# Editing a minibinder against a CDI immunity protein

The target is a CDI immunity protein domain-containing protein from Pseudomonadota.

Target sequence: MKNNIFLNLNKKSINNNHFVISIFFETIYQFETKDTLLECFKNITTTGHFGVIGAQYEKIDATRWIGDYEEVNGFEYIDKAPSIYFSVGDDFNPEELIIPINLAYHYFNIAISDFLIAHPEYQKKCKEIQKTYSQTNCSLHET

Starting binder: MARLSSGELRYLLFLIFFAFVRAAQEYIEENADRLSDDEALETYNTARDLAQEVMERVEEEAAQ

The two are predicted to dock like this:
Amino acid sequence: MKNNIFLNLNKKSINNNHFVISIFFETIYQFETKDTLLECFKNITTTGHFGVIGAQYEKIDATRWIGDYEEVNGFEYIDKAPSIYFSVGDDFNPEELIIPINLAYHYFNIAISDFLIAHPEYQKKCKEIQKTYSQTNCSLHET
Amino acid sequence: MARLSSGELRYLLFLIFFAFVRAAQEYIEENADRLSDDEALETYNTARDLAQEVMERVEEEAAQ
């Protein structure tokens, strides 16, 4: 529960000033089970939402009232591309981020690869999940 | 007089972790013009390593 496994993810996300992404994955890894983290990896291409204490994401539905997001870093992406909302920290004063969904899939692919390096016994599950990232990207390209 | 439950301890540890990494984020954002990518990453890693030290001490105190 104490080792930092997300070395490649954090290098990419911190270089992009997307600290919320690093905090999101580290919070889940530190405070939740590995099976819960696997559900987090899986849900981005299935339900499109996931949440535990201190870390959550949800895909932004085109029909949703966007006023809820107006002060969130990355709000400008909503009009440019399909996007996803991340929130970390205290429910009353969270750190929030919106990024395009394709960038989120890129981060998730790095994060699950970092996880697999640390926990090779999960290879089958991780490879099955990573496969869905490619399939979803192909669908997004067709719009 | 009440001692922390396991759930309360876990939430306290989360708040400690978050406070340290948030402080690193704020510092890096305020100093983005002066920090290389490697210096920013090192700052973040330093903060989370300090958080881990504090969390370990809190867990130790709670176990007594």
């Amino acid at each position: 529960m104490k080792n930092n496994i997300f070395l490649n993810l954090n290098k990419k996300s911190i270089n992009n000033n997307h600290f919320v992404i690093s905090i999101f994955f580290e919070t889940i890894y530190q405070f939740e089970t590995k099976d819960t983290l696997l559900e987090c990896f899986k849900n981005i291409t299935t339900t499109g939402h996931f949440g535990v204490i201190g870390a959550q994401y949800e895909k932004i539905d085109a029909t949703r009232w966007i006023g809820d997001y107006e002060e969130v870093n990355g709000f400008e992406y909503i009009d440019k591309a399909p996007s996803i909302y991340f929130s970390v920290g205290d429910d009353f004063n969270p750190e929030e981020l919106i990024i395009p969904i394709n960038l989120a899939y890129h981060y998730f692919n790095i994060a699950i690869s970092d996880f697999l390096i640390a926990h090779p016994e999960y290879q089958k599950k991780c490879k099955e999940i990573q496969k869905t990232y490619s399939q979803t990207n192909c669908s997004l390209h067709e719009t | 007089m009440a001692r922390l439950s396991s759930g309360e301890l876990r939430y306290l540890l989360f708040l400690i972790f978050f406070a340290f990494v948030r402080a690193a984020q704020e510092y890096i954002e305020e100093n983005a013009d002066r920090l290389s990518d490697d210096e920013a990453l090192e700052t973040y890693n330093t903060a989370r390593d300090l958080a881990q030290e504090v969390m370990e001490r809190v867990e130790e105190e709670a176990a007594q």

Every structure and binding outcome described here is a computational prediction, not a measurement.

1. What happens when the binder's glutamate 26 goes to aspartate, glutamate 29 to arginine and glutamate 53 to arginine? Prediction: computed binding is about unchanged, so the starting binder remains the working design. On binder helix 1, position 29 trades packing against target Phe19 for a salt bridge with target Glu95, but Asp26 puts a negative charge near that same glutamate. The effects may cancel. Position 53, on helix 2, makes no lasting contact either way.

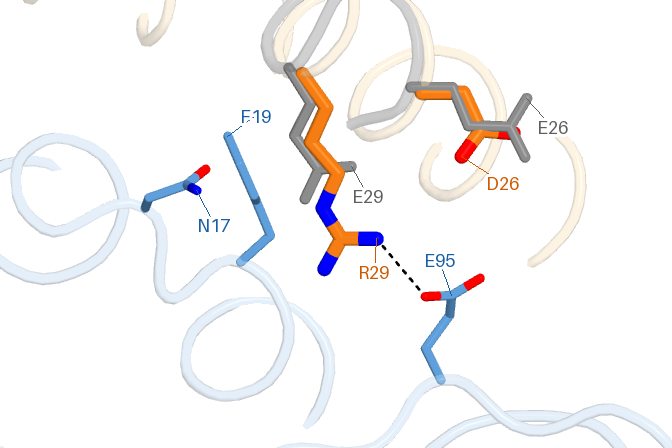
Glutamate 29 to arginine and glutamate 26 to aspartate near target Phe19 and Glu95, with old side chains gray, new ones orange and target residues blue. Throughout, dashed lines are the polar contacts of just the one model drawn; the text counts only contacts that most of the models share.

2. How does phenylalanine 17 to alanine, on helix 1, fare? Prediction: it is strongly disfavored by the calculation and is dropped. The binder's ring lay against target Glu26 and Phe31, a surface that a methyl group probably cannot cover. The edited binder cannot be placed reliably on the target, so its contacts are uncertain.

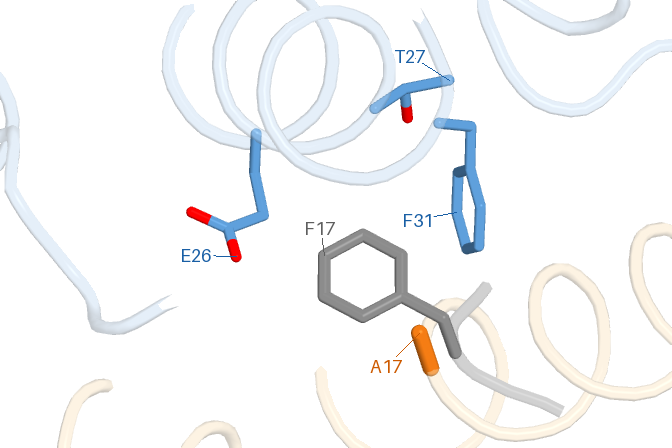
Phenylalanine 17 to alanine, with target Glu26, Thr27 and Phe31.

3. What does aspartate 37 to leucine do on helix 2? Prediction: computed binding goes up, and this becomes the working design. The aspartate touched only target Asn15, while leucine also reaches target Ile14. A nonpolar side chain likely suits that hydrophobic neighbor better than a carboxylate does. Binder Asn45 also gains a hydrogen bond to target Asn4.

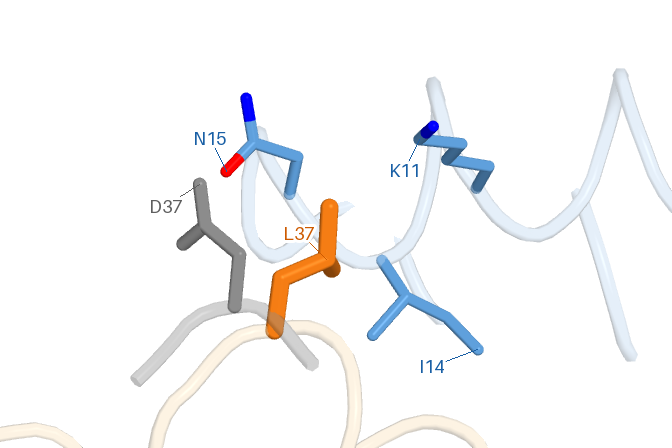
Aspartate 37 to leucine, with target Lys11, Ile14 and Asn15.

4. What follows from phenylalanine 14 to arginine, phenylalanine 17 to serine and asparagine 45 to aspartate? Prediction: the set weakens binding and is not kept. Binder position 14 gives up target Thr27, Gly54 and Gly89, keeping Phe31 and adding Ile53. Ser17 retains only target Phe31, while Asp45 preserves the hydrogen bond to target Asn4. Replacing two rings with polar groups plausibly costs packing, though no single edit can be blamed.

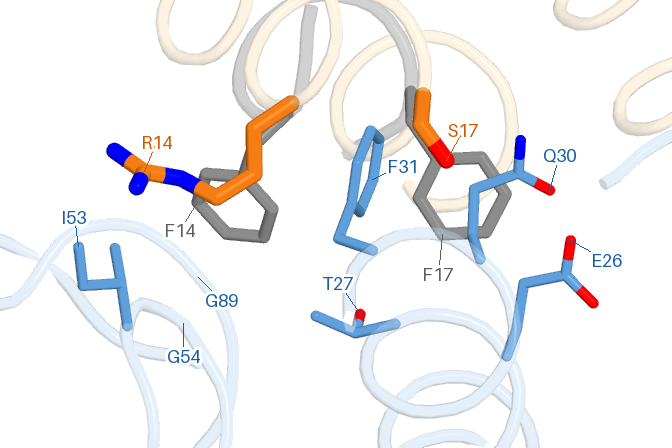
Phenylalanine 14 to arginine and phenylalanine 17 to serine, with target Thr27, Phe31 and Ile53.

5. How does the calculation treat alanine 40 to valine, on helix 2? Prediction: computed binding goes down sharply, and alanine stays. The alanine only grazed target Ile14. Valine reaches target Phe19, but binder Glu29, Leu37 and Leu41 lose their contacts with target Phe19, Ile14 and Asn10, respectively. The branched side chain may crowd its neighbors out of place.

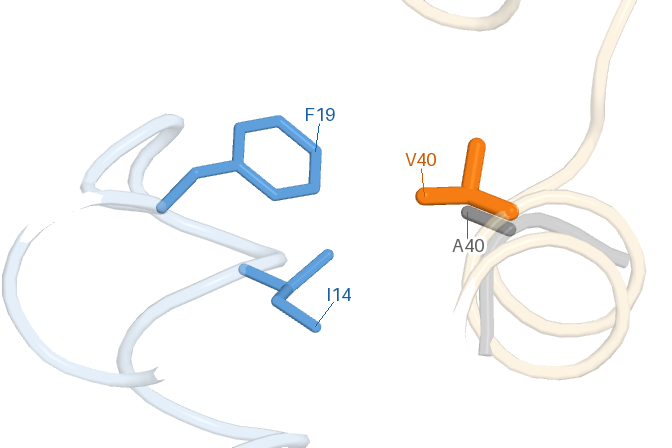
Alanine 40 to valine, with target Ile14 and Phe19.

6. What comes of tyrosine 11 to leucine, valine 21 to proline and arginine 48 to leucine? Prediction: together they are disfavored, and none is carried forward. Binder position 11 loses target Ile53. On helix 2, Leu48 still touches target Glu26 but cannot form arginine's salt bridge with it. Pro21 keeps the contact with target Ile23, although proline tends to distort a helix. Any of these could contribute.

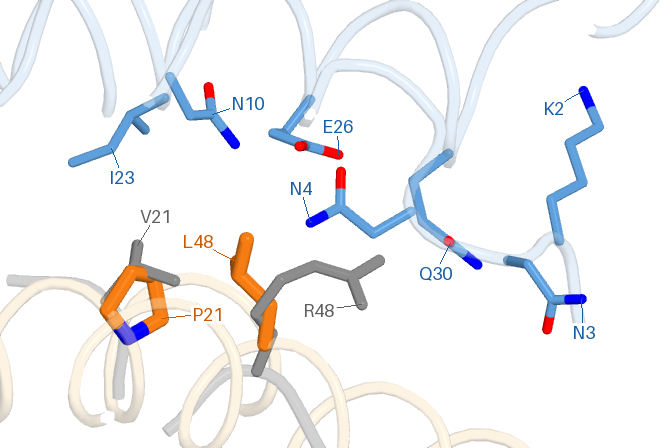
Arginine 48 to leucine and valine 21 to proline, with target Asn4, Ile23 and Glu26.

7. What about phenylalanine 17 to leucine, leucine 37 to phenylalanine and arginine 48 to tyrosine? Prediction: affinity decreases greatly, so the working design stands. Binder Leu17 keeps target Phe31 but loses Glu26 and Gln30. Tyr48 exchanges the salt bridge to target Glu26 for a hydrogen bond to target Gln30, and Phe37 adds target Lys11. The new contacts apparently fail to make up for the old, but the edits are not separated.

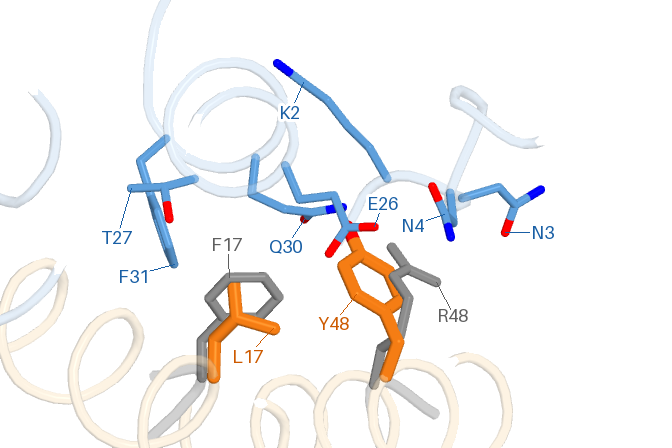
Arginine 48 to tyrosine and phenylalanine 17 to leucine, with target Glu26, Gln30 and Phe31.

8. What is the effect of leucine 41 to valine, on helix 2? Prediction: the calculation disfavors it, and leucine is retained. The binder's leucine spans target Asn10, Lys11 and Ile14, whereas valine misses Asn10. Both are hydrophobic, so reach seems to matter here.

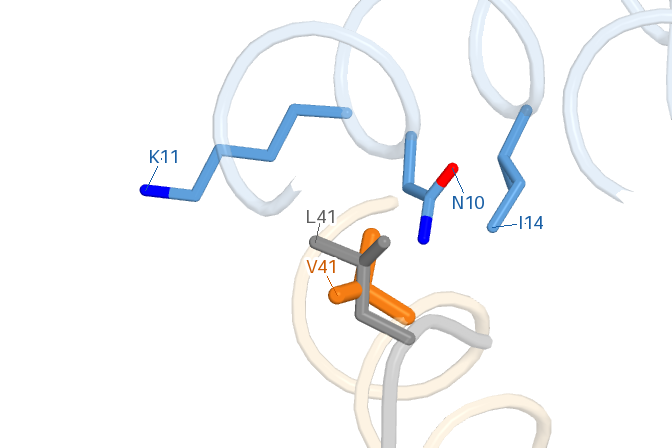
Leucine 41 to valine, with target Asn10, Lys11 and Ile14.

9. Does arginine 10 to methionine, early in helix 1, alter binding? Prediction: affinity holds roughly steady, and the edit is not adopted. Methionine still rests on target Phe31 but loses arginine's hydrogen bond to that residue's backbone and its salt bridge with target Glu32. These polar links may add little, perhaps because water competes for them.

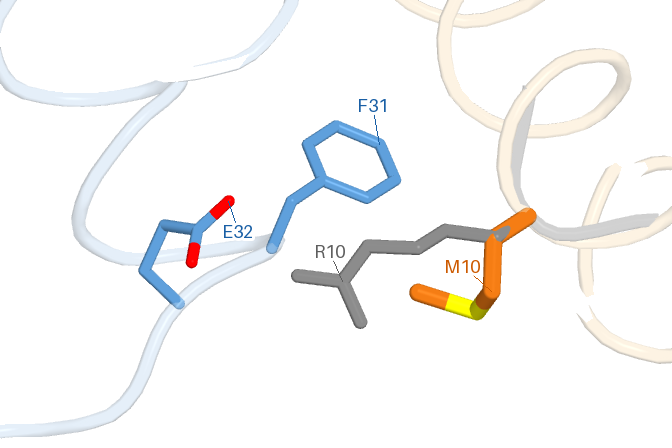
Arginine 10 to methionine, with target Phe31 and Glu32.

10. How does tyrosine 44 to tryptophan, on helix 2, turn out? Prediction: it is favored by the calculation and joins the working design. Tyrosine packed against target Ile14 and Glu26 and hydrogen-bonded to the latter. Tryptophan does the same and also covers target Phe19, Ser22 and Ile23, although binder Leu37 slips off Ile14. The larger ring probably buries more surface while still offering a hydrogen bond donor.

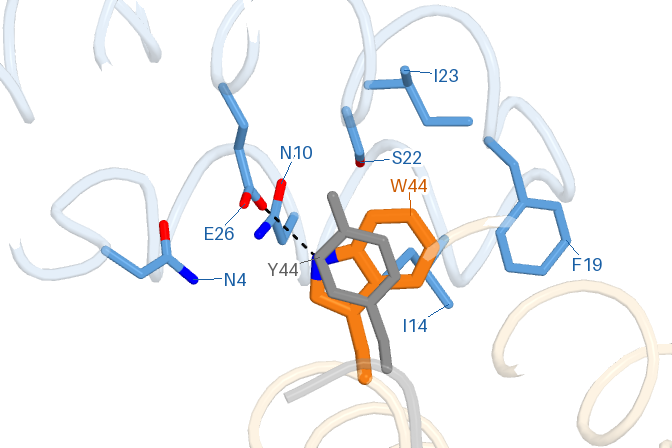
Tyrosine 44 to tryptophan, with target Ile14, Phe19, Ser22, Ile23 and Glu26.

11. What results from glutamine 25 to arginine, glutamate 29 to glutamine and asparagine 45 to glutamine? Prediction: affinity increases, and all three enter the working design. On helix 1, positions 25 and 29 both stay against target Phe19, while Arg25 adds a salt bridge to target Glu95 and Gln29 a hydrogen bond to target Asn17. Gln45 keeps the bond to target Asn4, and binder Leu37 regains target Ile14. A better charge match near Glu95 may help, but the credit belongs to the set.

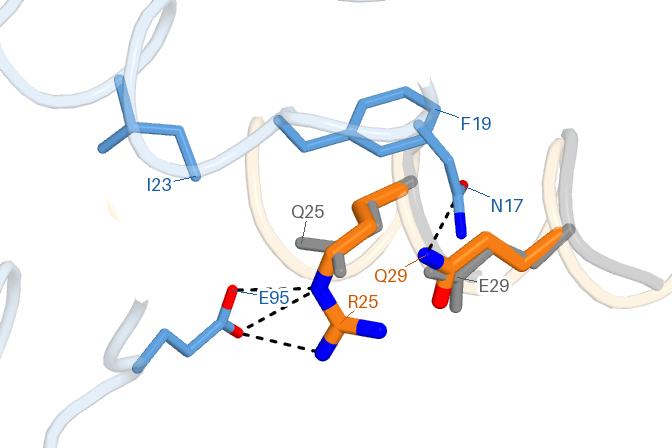
Glutamine 25 to arginine and glutamate 29 to glutamine, with target Asn17, Phe19 and Glu95.

12. Where does tryptophan 44 to lysine lead? Prediction: it weakens binding greatly, and tryptophan stays. Lysine forms a salt bridge with target Glu26 and still touches target Ile14 and Phe19, but abandons Ser22 and Ile23. Binder Gln29 also loses both its partners. A charge pair seems a poor substitute for a broad ring here.

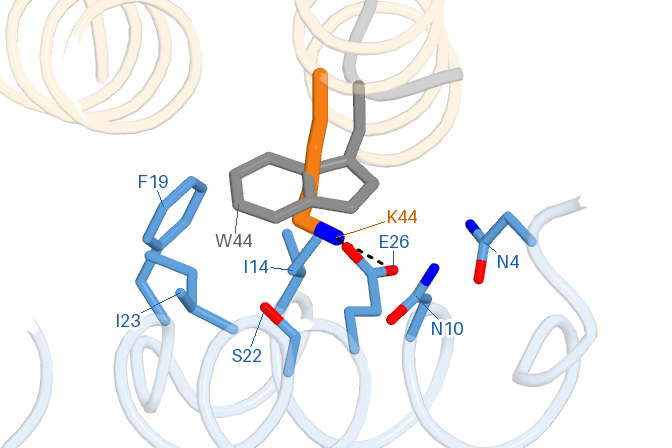
Tryptophan 44 to lysine, with target Ile14, Phe19, Ile23 and Glu26.

13. What does valine 21 to leucine do on helix 1? Prediction: computed binding scarcely moves, and valine is kept. Both side chains sit against target Ile23, and leucine's extra carbon finds no new partner, which may explain the tie.

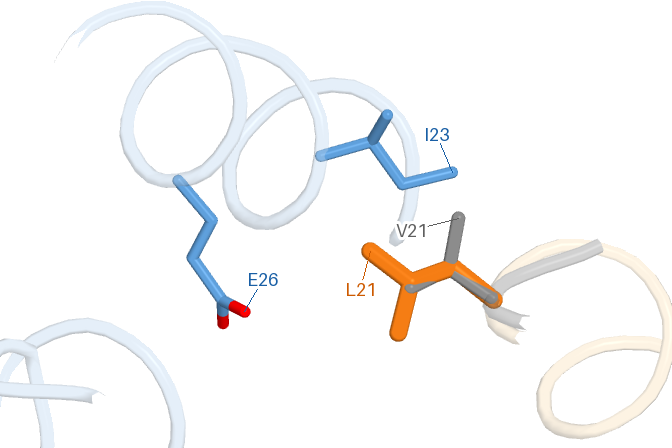
Valine 21 to leucine, with target Ile23 and Glu26.

14. How does phenylalanine 14 to methionine compare? Prediction: the calculation shows no clear preference, so phenylalanine remains. Methionine keeps target Phe31 and adds Ile53, but leaves Thr27, Gly54 and Gly89. Binder Phe18 picks up target Thr27 and Gly54 while releasing Val88 and Glu95. This hydrophobic patch seems able to repack.

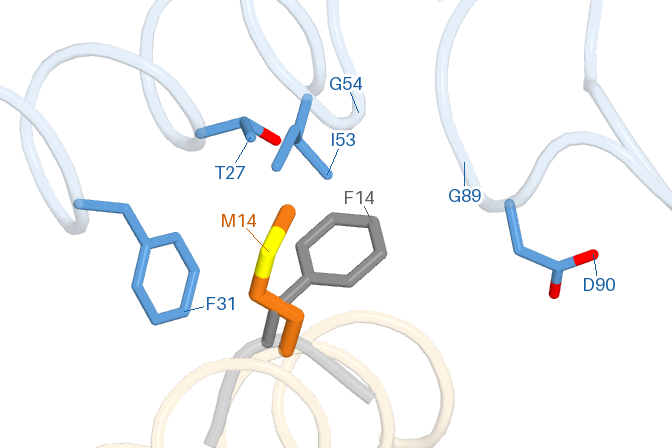
Phenylalanine 14 to methionine, with target Thr27, Phe31, Ile53 and Gly54.

15. What happens with leucine 13 to tyrosine, phenylalanine 17 to leucine and arginine 48 to isoleucine? Prediction: computed binding goes down steeply, and the set is discarded. On helix 1, Tyr13 keeps target Phe31 and adds Met1, but Leu17 merely brushes target Thr27. Ile48 packs against target Asn4 and Glu26 without arginine's salt bridge to Glu26 or hydrogen bond to Gln30. Binder Trp44 loses its bond to target Glu26 too. As in trial 7, losses around that glutamate are a plausible, unisolated cause.

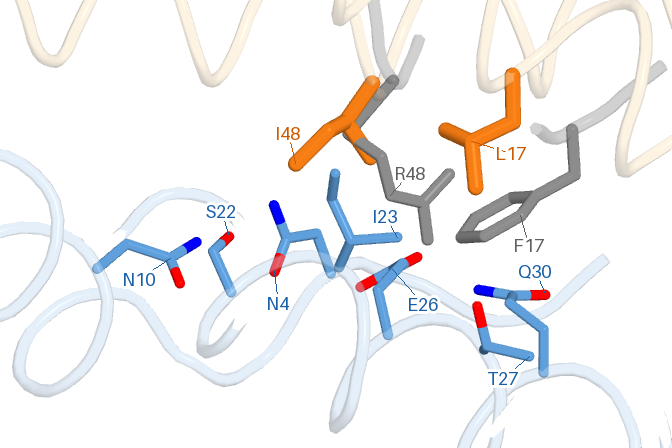
Phenylalanine 17 to leucine and arginine 48 to isoleucine, with target Glu26, Thr27 and Gln30.

16. What is the outcome of arginine 22 to tyrosine, on helix 1? Prediction: affinity is essentially level, and arginine stays. Arginine made a salt bridge with target Glu95 and a hydrogen bond to the backbone of target Asn93. Tyrosine instead packs against target Ile23 and Glu95, possibly an even trade with binder Arg25 still there to pair with the charge.

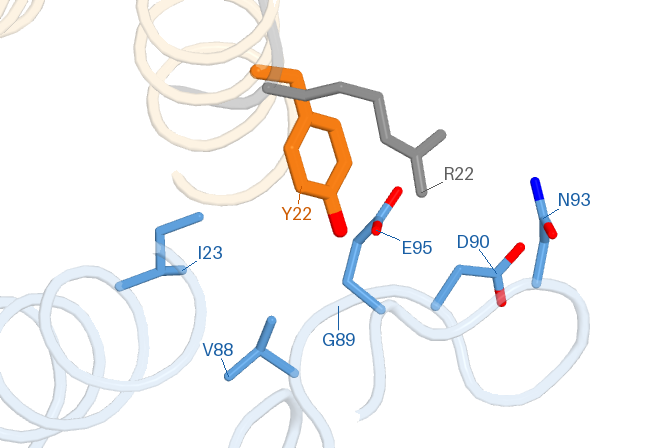
Arginine 22 to tyrosine, with target Ile23, Asn93 and Glu95.

The best design overall is the working design from trial 11, which carries Arg25, Gln29, Leu37, Trp44 and Gln45. Its interface is confidently modelled, and its predicted affinity is far higher than the starting binder's.

Final binder: MARLSSGELRYLLFLIFFAFVRAAREYIQENADRLSLDEALETWQTARDLAQEVMERVEEEAAQ

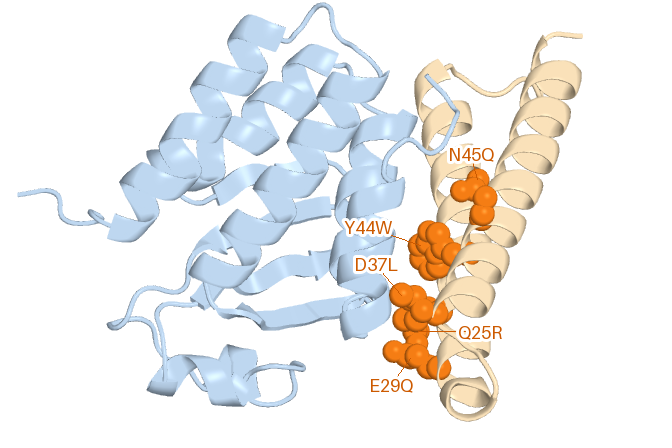
The whole final complex, with the target pale blue, the binder pale orange and side chains that differ from the start as orange spheres.

What does this target want from a binder? The predictions favor broad hydrophobic packing from both helices. On binder helix 1, Phe17 covers target Glu26, Thr27 and Phe31, and every variant that replaced it lost predicted affinity. Phe14 and Phe18 extend the packing, with methionine tolerated at 14, and either valine or leucine at 21 suits target Ile23. On helix 2, the predictions favor tryptophan at 44, leucines at 37 and 41 beside target Ile14, and a small alanine at 40.

Around this core, they favor binder Arg48 opposite target Glu26, and Arg25 with Gln29 near target Glu95 and Asn17, although these positions were only edited in groups. The arginines at binder positions 10 and 22 appear individually replaceable, by methionine and tyrosine respectively. The predictions argue against shrinking binder residues 17 or 41, adding branched bulk at 40, or trading the ring at 44 for a charge.